Redesigning a minibinder against integration host factor subunit alpha

Our target was the alpha subunit of integration host factor, a DNA-bending protein from Pseudomonadota. The site was broad: a hydrophobic surface running across its helices and strands, with an open strand edge and a rim of lysines and arginines.

The target sequence: MASLTKADLAENLVETIGLTKKDAKDLVEGFFQVIRESLVDREQVKLSGFGNFEVREKSQRPGRNPKTGEEIPITARTVVTFRPGQKLKAKVENYMQE

The starting binder, 82 residues long: QKSLAEILFEIFAENALKNKLKNKVYMSKKQERAGKKFLKAVTSEDEDAEAEYDVVLDGEAEEDEFTVDDVTYGMFGALAKQ

Backbone model:
């Protein structure tokens, strides 16, 4: 079984809101492209009604193997944080009560 | 005025919560981990709760790293499983 893909999301749009396959595919690809491009530029993605994505760079720092305690350096890395908005939290709560 | 991304996130979240993705969602281990972090933040009573992800934006992700796709699909898959 394959994991969730862009094609699966496009098919969902065709089935639920009646887009053509081409339009659904273009929308899904554009959706991911906009998010990727913003984050590559280290810009926040603020999505009112959903939440905010933020990018941080973390420099190399000392780390430790949790099993052995041996020092293993943590390499520099990019961290994306997501903070959910209140509308999303409310929507999830409402649907879970149904 | 909502951007296209805002609109699409709302549509996909709504469809996931209505279980319209449920029968078509098979999540990878990374997508499941991403979704768990997302749901913990969304359902937390702490309004400042965040989900954090180590992400590779311009290369191949290692086992302990996520792509943007992993995070996004993890969010929708997690919502669909509610």
């Amino acid at each position: 079984m394959a994991s969730l893909t862009k094609a699966d999301l496009a098919e969902n749009l065709v089935e639920t809101i009646g887009l053509t396959k081409k339009d659904a595919k273009d929308l899904v690809e554009g959706f991911f492209q906009v998010i990727r491009e913003s984050l590559v530029d280290r810009e926040q993605v603020k999505l009112s009604g959903f939440g905010n994505f933020e990018v941080r760079e973390k420099s190399q720092r000392p780390g430790r193997n949790p099993k052995t305690g041996e020092e293993i350096p943590i390499t520099a890395r990019t961290v994306v944080t997501f903070r959910p908005g209140q509308k999303l939290k409310a929507k999830v709560e409402n649907y879970m009560q149904e | 005025q909502k951007s296209l991304a805002e609109i699409l996130f709302e549509i996909f979240a709504e469809n996931a919560l209505k279980n319209k993705l449920k029968n078509k969602v098979y999540m990878s281990k990374k997508q499941e981990r991403a979704g768990k972090k997302f749901l913990k933040a969304v359902t937390s009573e702490d309004e400042d709760a965040e989900a954090e992800y180590d992400v590779v934006l311009d290369g191949e992700a290692e086992e302990d790293e996520f792509t943007v796709d992993d995070v996004t699909y993890g969010m929708f898959g997690a919502l669909a499983k509610q």

The binder began with three helices against this surface and a short strand paired with the target's. Every structure and binding outcome here came from computation, and none from measurement. Each variant was made from, and compared with, the best design so far, which I'll call the parent sequence. Mutations were always in the binder.

1. We began with glutamate in place of Lys18 and valine in place of Tyr73. The binder's predicted hold on the target was about the same. Glu18 still lay against the target's Tyr95 and added a hydrogen bond to it. Val73 kept the target's Leu4 and Phe32 but lost Thr5, Lys6 and Leu9. New contacts, including a salt bridge from binder Asp69 to target Lys6, may have compensated. The parent sequence stayed.

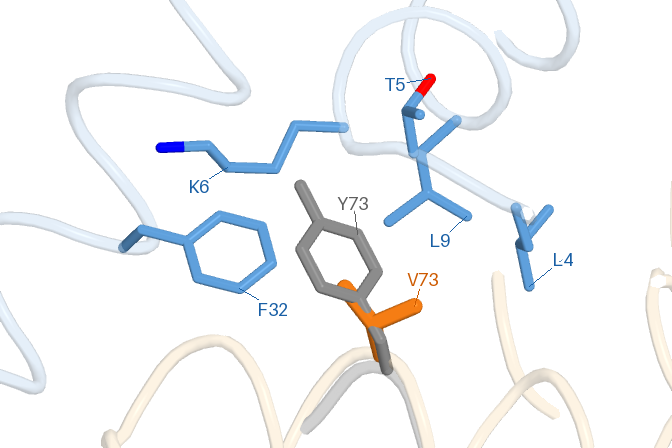
Valine (new, orange) in place of Tyr73 (old, gray), with target Leu4, Lys6, Leu9 and Phe32 (blue). Throughout, dashed lines are the polar contacts of just the one model drawn; the text follows the consensus of the predictions, so the two can differ.

2. Next came alanine in place of Glu6 and aspartate in place of Glu50. In silico, affinity was on par with the parent sequence, which we kept. Ala6 still touched the target's Leu47 but let go of Ser48. The shorter Asp50 rested on target Thr81 and Arg83, without the former salt bridges to Arg56 and Arg83. Those polar links seemed dispensable.

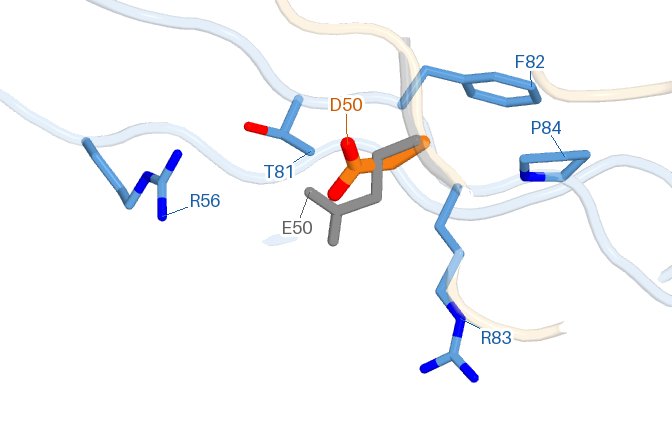
Aspartate in place of Glu50, with target Arg56, Thr81 and Arg83.

3. This variant had lysine in place of Glu47 and arginine in place of Met75. What it did to predicted binding was reduce it sharply, and it was discarded. No reliable bound structure emerged. Glu47 had only grazed the target, whereas Met75 had nestled among the target's Phe50, Phe53 and Phe82. Burying a charge among those rings was the likelier problem, though Lys47 may also have been repelled by the basic rim.

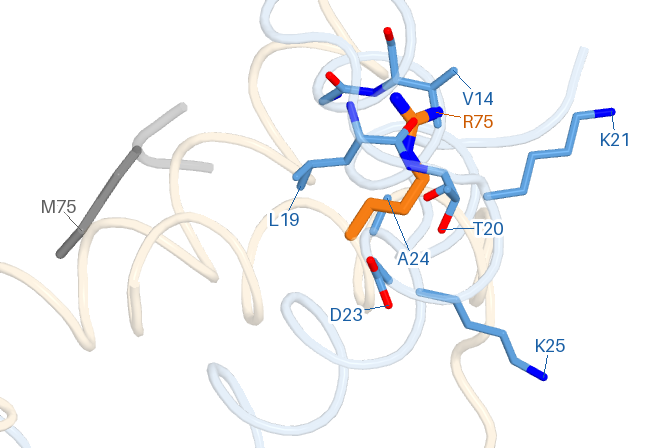
Arginine in place of Met75, overlaid on the parent's pose, with target Leu13, Val14, Leu19 and Ala24.

4. Lysine in place of Glu14, with glutamate in place of Tyr73: one to drop, predicted to bind far worse. Glu14 had formed a salt bridge with the target's Lys91, and Tyr73 had covered the target's Leu4, Leu9 and Phe32. The variant could not be placed with confidence, but like charges meeting at one site and an acid on a greasy patch at the other were both plausible costs.

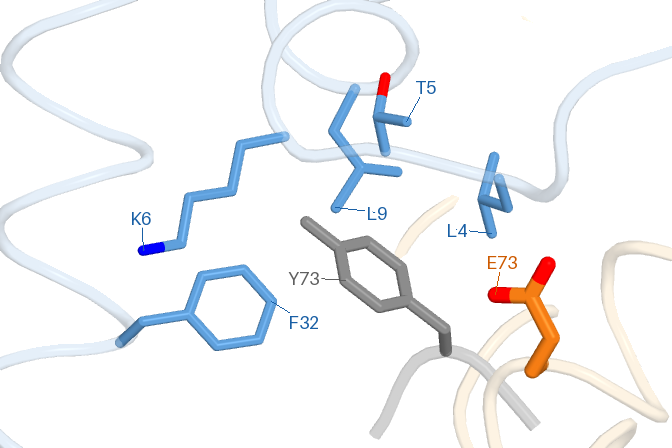
Glutamate in place of Tyr73, overlaid on the parent's pose, with target Leu4, Lys6, Leu9 and Phe32.

5. With tryptophan in place of both Glu14 and Ser44, the binder's modelled hold was much weaker, and neither was kept. In the parent, Glu14 paired with target Lys91, and the backbone of loop residue Ser44 hydrogen-bonded to target Lys89. The new arrangement was uncertain; losing the charge pair or distorting the loop with a bulky ring could have contributed.

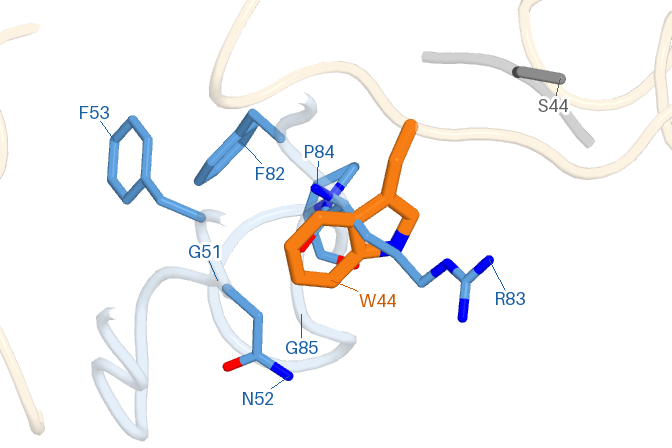
Tryptophan in place of Ser44, overlaid on the parent's pose, with target Phe53, Phe82, Arg83 and Pro84.

6. Aspartate in place of Glu50 returned, now with threonine in place of Val71. Computed affinity declined steeply, leaving no convincing complex, and the parent sequence stood. Asp50 had been tolerated in variant 2, so suspicion fell on Thr71. Yet Val71 had only brushed the target's Phe53, so the contacts explained little. Perhaps a polar group there unsettled the binder's third helix.

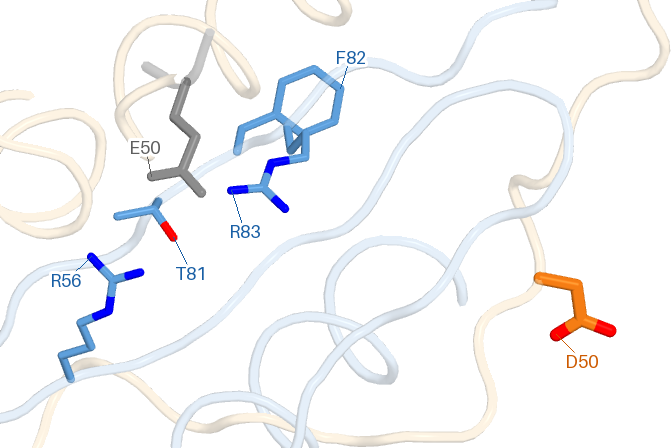
Aspartate in place of Glu50, overlaid on the parent's pose, with target Arg56, Thr81 and Arg83.

7. Then came phenylalanine in place of Glu6 and isoleucine in place of Asn15. What they did to predicted binding was essentially nothing, and neither was retained. Phe6 touched target Leu47 but lost the hydrogen bond to the Ser48 backbone, while Ile15 traded a hydrogen bond to target Asn12 for packing. Added hydrophobic contact may have balanced the lost bonds.

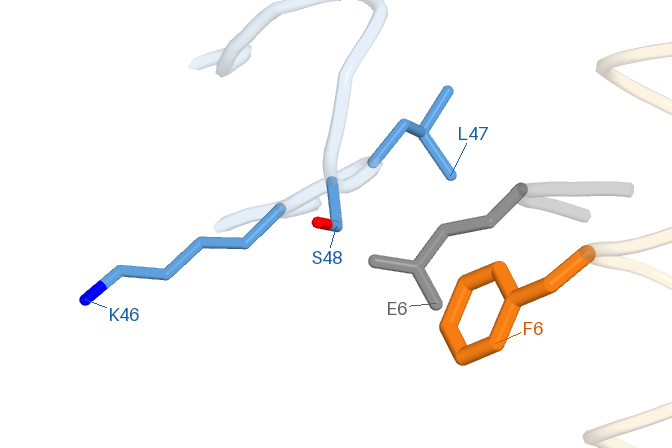
Phenylalanine in place of Glu6, with target Lys46, Leu47 and Ser48.

8. Phenylalanine in place of Leu21, with histidine in place of Tyr53: a discard, expected to bind far worse. Leu21 had fitted against the target's Leu9 and Asn12, where a ring might have been too large. Tyr53 had paired with target Val80 through its backbone, which histidine could also do, so any harm there may have involved the binder's fold. There was no trustworthy structure to settle it.

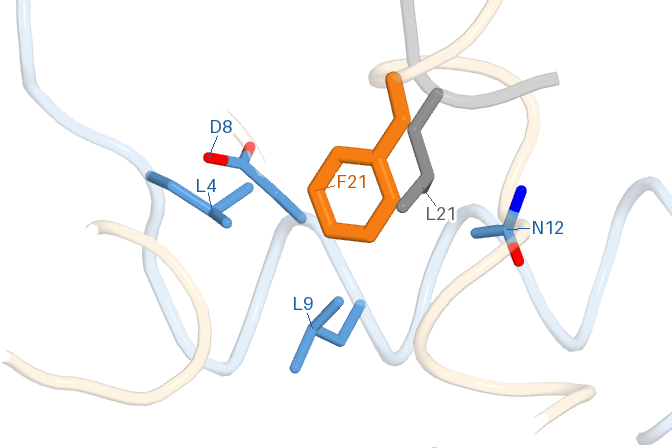
Phenylalanine in place of Leu21, overlaid on the parent's pose, with target Leu4, Asp8, Leu9 and Asn12.

9. With serine in place of Gln31 and aspartate in place of Glu47, the predicted hold was essentially unchanged, so we kept the parent sequence. Both original residues sat at the fringe. Ser31 made no lasting contact, and Asp47 gained a salt bridge to target Lys89. Meanwhile binder Glu50 lost its bridge to target Arg56, possibly an even trade.

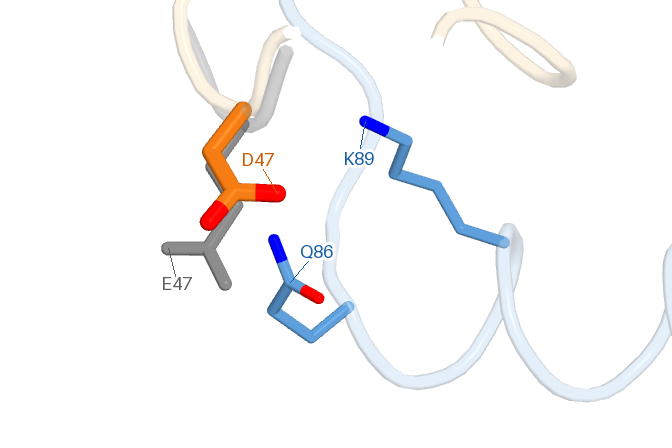
Aspartate in place of Glu47, with target Gln86 and Lys89.

10. This variant carried tryptophan in place of Glu14 and tyrosine in place of Glu52. In silico, affinity fell far below the parent's, and the variant, whose placement was unclear, was dropped. Both mutations removed acids that had formed salt bridges, to target Lys91 and Arg56 respectively. Every replacement of Glu14 had now fared badly, suggesting it mattered, although it was never changed alone.

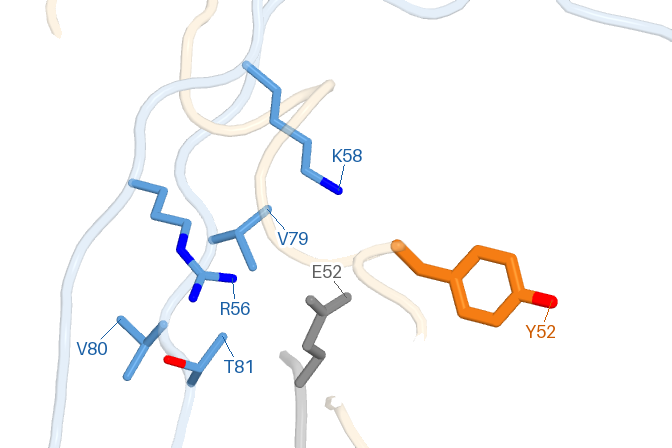
Tyrosine in place of Glu52, overlaid on the parent's pose, with target Arg56, Val79 and Thr81.

11. Next we had valine in place of Glu50 and leucine in place of Tyr73. Their effect on predicted binding was to improve it, and this became the parent sequence. Val50 gave up the salt bridges and lay against target Phe82 and Arg83. Leu73 kept target Leu4, Thr5, Leu9 and Phe32 but released Lys6, which paired with binder Asp69. Leucine seemed to fill this patch more fully than valine had, though either mutation could have helped.

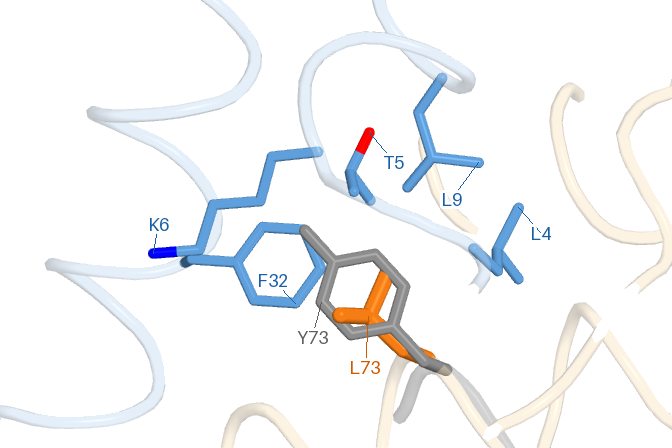
Leucine in place of Tyr73, with target Leu4, Thr5, Lys6, Leu9 and Phe32.

12. Lysine in place of Glu6, with methionine in place of Phe12: no predicted gain, no loss, and no change of parent. Met12 reached the same target residues as the ring had, Leu9, Leu13 and Phe31, suggesting that hydrophobic bulk was enough. Lys6 kept target Leu47 and lost Ser48, just as alanine and phenylalanine had. Elsewhere, binder Lys22 gained a salt bridge to target Glu15.

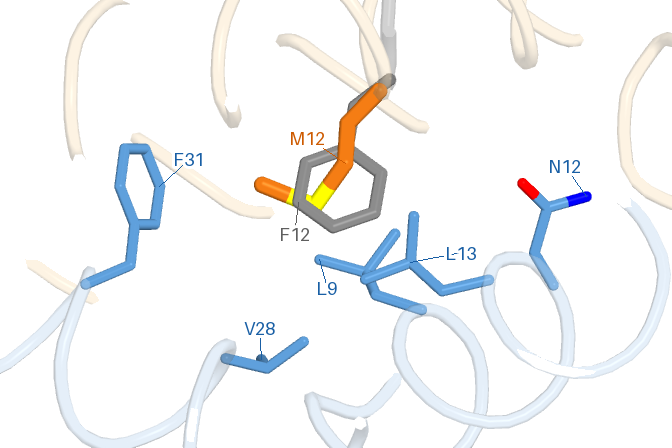
Methionine in place of Phe12, with target Leu9, Leu13 and Phe31.

13. With tyrosine in place of Phe38 and arginine in place of Glu47, the computed hold was far weaker, and the variant was rejected. Its binding mode was unresolved. Phe38 had sat among target Phe50, Phe82 and Leu88, where a hydroxyl might have found no partner. But as in variant 3, position 47 had also turned positive near the target's basic rim, so either mutation could have been responsible.

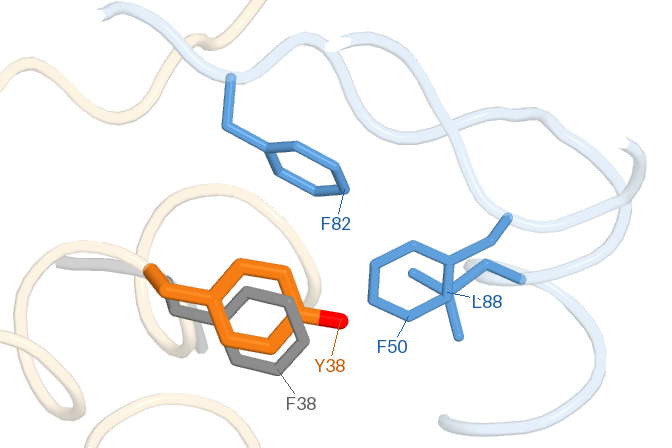
Tyrosine in place of Phe38, with target Phe50, Phe82 and Leu88.

14. Then came valine in place of Gln31 and methionine in place of Leu79. Modelled affinity declined greatly, with no dependable complex, and the parent sequence remained. In that parent, Gln31 hydrogen-bonded to the backbone of target Leu4, which a valine side chain could not do. Serine had been tolerated earlier, however, so valine's poor fit in helices was another possibility. Leu79 had hardly reached target Val92, and the contacts left the cause open.

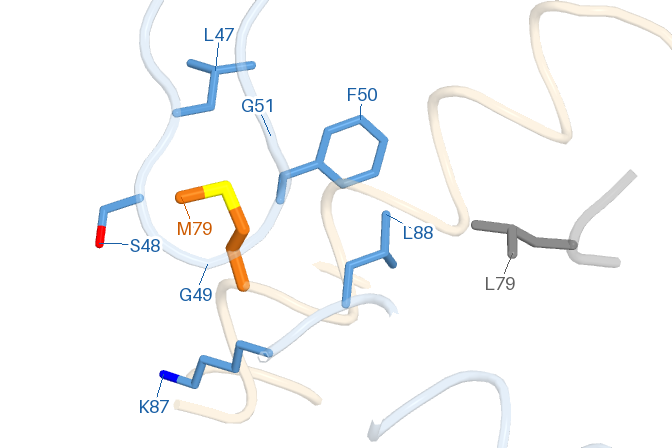
Methionine in place of Leu79, overlaid on the parent's pose, with target Leu47, Phe50 and Leu88.

15. This variant put tyrosine in place of Leu17 and isoleucine in place of Asp69. It did next to nothing to predicted binding and was set aside. Tyr17 kept the target's Tyr95 but lost Lys91. Ile69 leaned on target Lys6 and Phe32, giving up salt bridges to Lys6 and Arg36. New packing by the third helix against target Ile35 and Phe31 may have made up the difference.

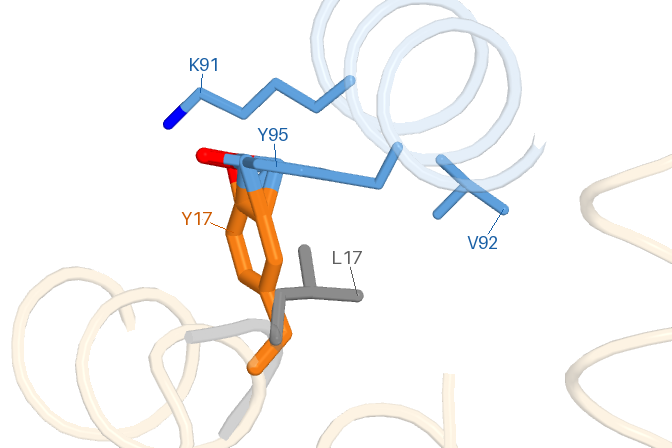
Tyrosine in place of Leu17, with target Lys91, Val92 and Tyr95.

16. Glutamate in place of Asp69, with leucine in place of Thr72: a keeper, predicted to bind better, and our new parent sequence. Glu69 retained the salt bridge to target Lys6 and the contact with Phe32, though not the bridge to Arg36. Where Thr72 had touched only the target's Phe32, Leu72 also reached Ile35 and Phe53. Fuller hydrophobic packing was a tempting explanation, but the mutations arrived together.

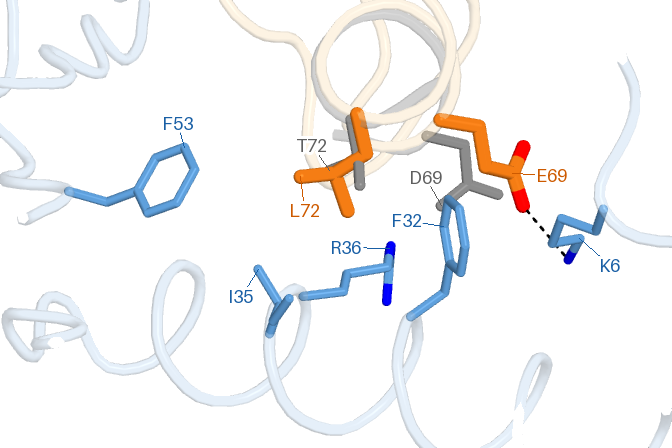
Glutamate in place of Asp69 and leucine in place of Thr72, with target Lys6, Phe32, Ile35, Arg36 and Phe53.

17. With glutamate in place of Val50 and threonine in place of Leu72, both starting residues, the predicted hold was about the same. Glu50 regained a salt bridge to target Arg83. Thr72 touched target Phe31 and Phe32, and binder Glu69 picked up target Arg36. This hinted that Leu73 and Glu69 could sustain the earlier gains, unless the reversions offset each other. The parent sequence kept Val50 and Leu72.

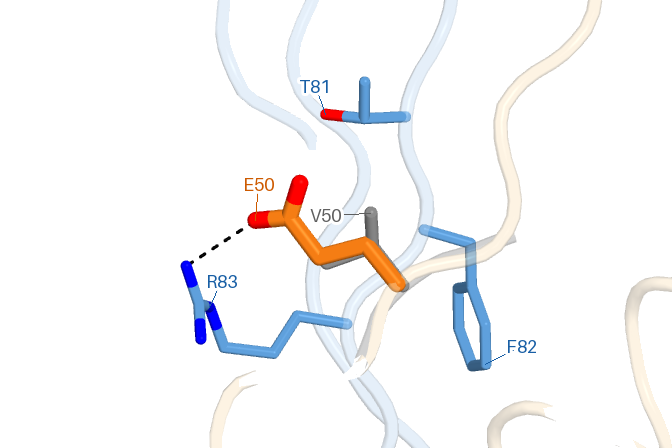
Glutamate in place of Val50, with target Thr81, Phe82 and Arg83.

18. Next came proline in place of Lys2 and glycine in place of Asn19. In silico, affinity improved over the parent sequence, and both were carried forward. Neither loop position had a persistent target contact before or after, so the effect was presumably indirect. Glycine may have eased the turn after the first helix, since nearby binder Leu21 now reached target Leu4, and binder Lys22 formed a salt bridge with target Asp8.

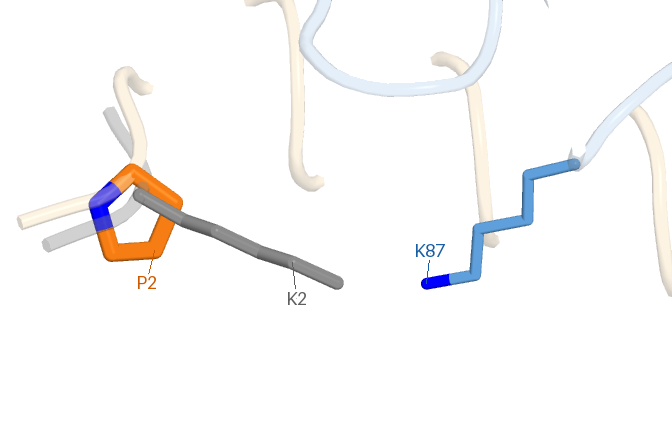
Proline in place of Lys2, with target Lys87.

19. This variant had isoleucine in place of Lys20 and methionine in place of Val68. What it did to predicted binding was reduce it, so the parent sequence stayed. Met68 exchanged target Arg36 for Leu39, Phe53 and Val80. Ile20 lost the backbone hydrogen bond to target Asn12, while binder Leu21 came off target Leu4 and Leu9, and binder Lys22 stopped packing against target Asp8. Loosening that loop may have outweighed any benefit from methionine.

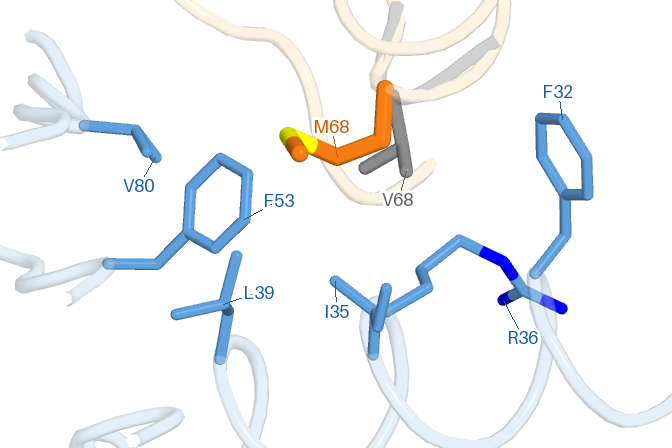
Methionine in place of Val68, with target Arg36, Leu39, Phe53 and Val80.

The best design overall was variant 18, carrying Pro2, Gly19, Val50, Glu69, Leu72 and Leu73. It was predicted to bind far better than the starting binder, with a confidently modelled interface.

Its sequence: QPSLAEILFEIFAENALKGKLKNKVYMSKKQERAGKKFLKAVTSEDEDAVAEYDVVLDGEAEEDEFTVEDVLLGMFGALAKQ

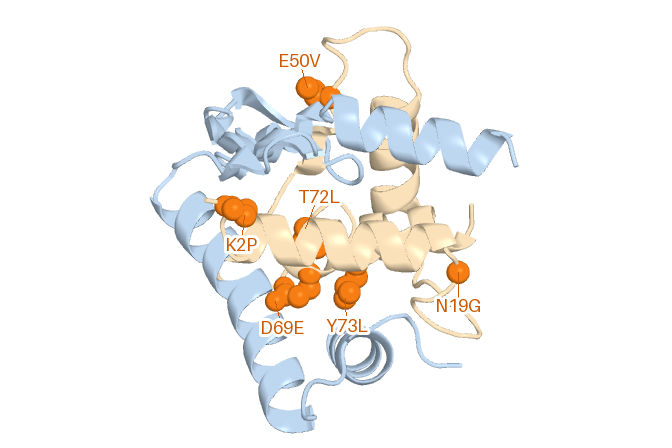
The whole final complex, with the target pale blue, the binder pale orange and side chains that differ from the start as orange spheres.

So what did this target want? The predictions favored broad hydrophobic coverage. Binder Leu8, Phe9, Phe12 and Phe76 gathered around target Phe31, while binder Phe38 and Met75 met target Phe82. Leucine suited binder position 73, methionine was tolerated at 12, and either leucine or threonine served at 72. Binder Ala51, Tyr53 and Val55 paired with the target's strand through their backbones.

Around that core, the favored designs had acids at binder positions 14, 52, 54 and 69, facing target Lys91, Arg56, Arg77 and Lys6. The best also held binder residues 20 to 22 close to the target's first helix. Binder positions 6 and 50 accepted varied chemistry.

Because mutations came in pairs, the warnings remained inferences. The predictions favored keeping charged or polar additions away from binder positions 38, 71, 73 and 75, and avoiding positive charge at 47, loss of Glu14, or disturbance of the loop around Leu21.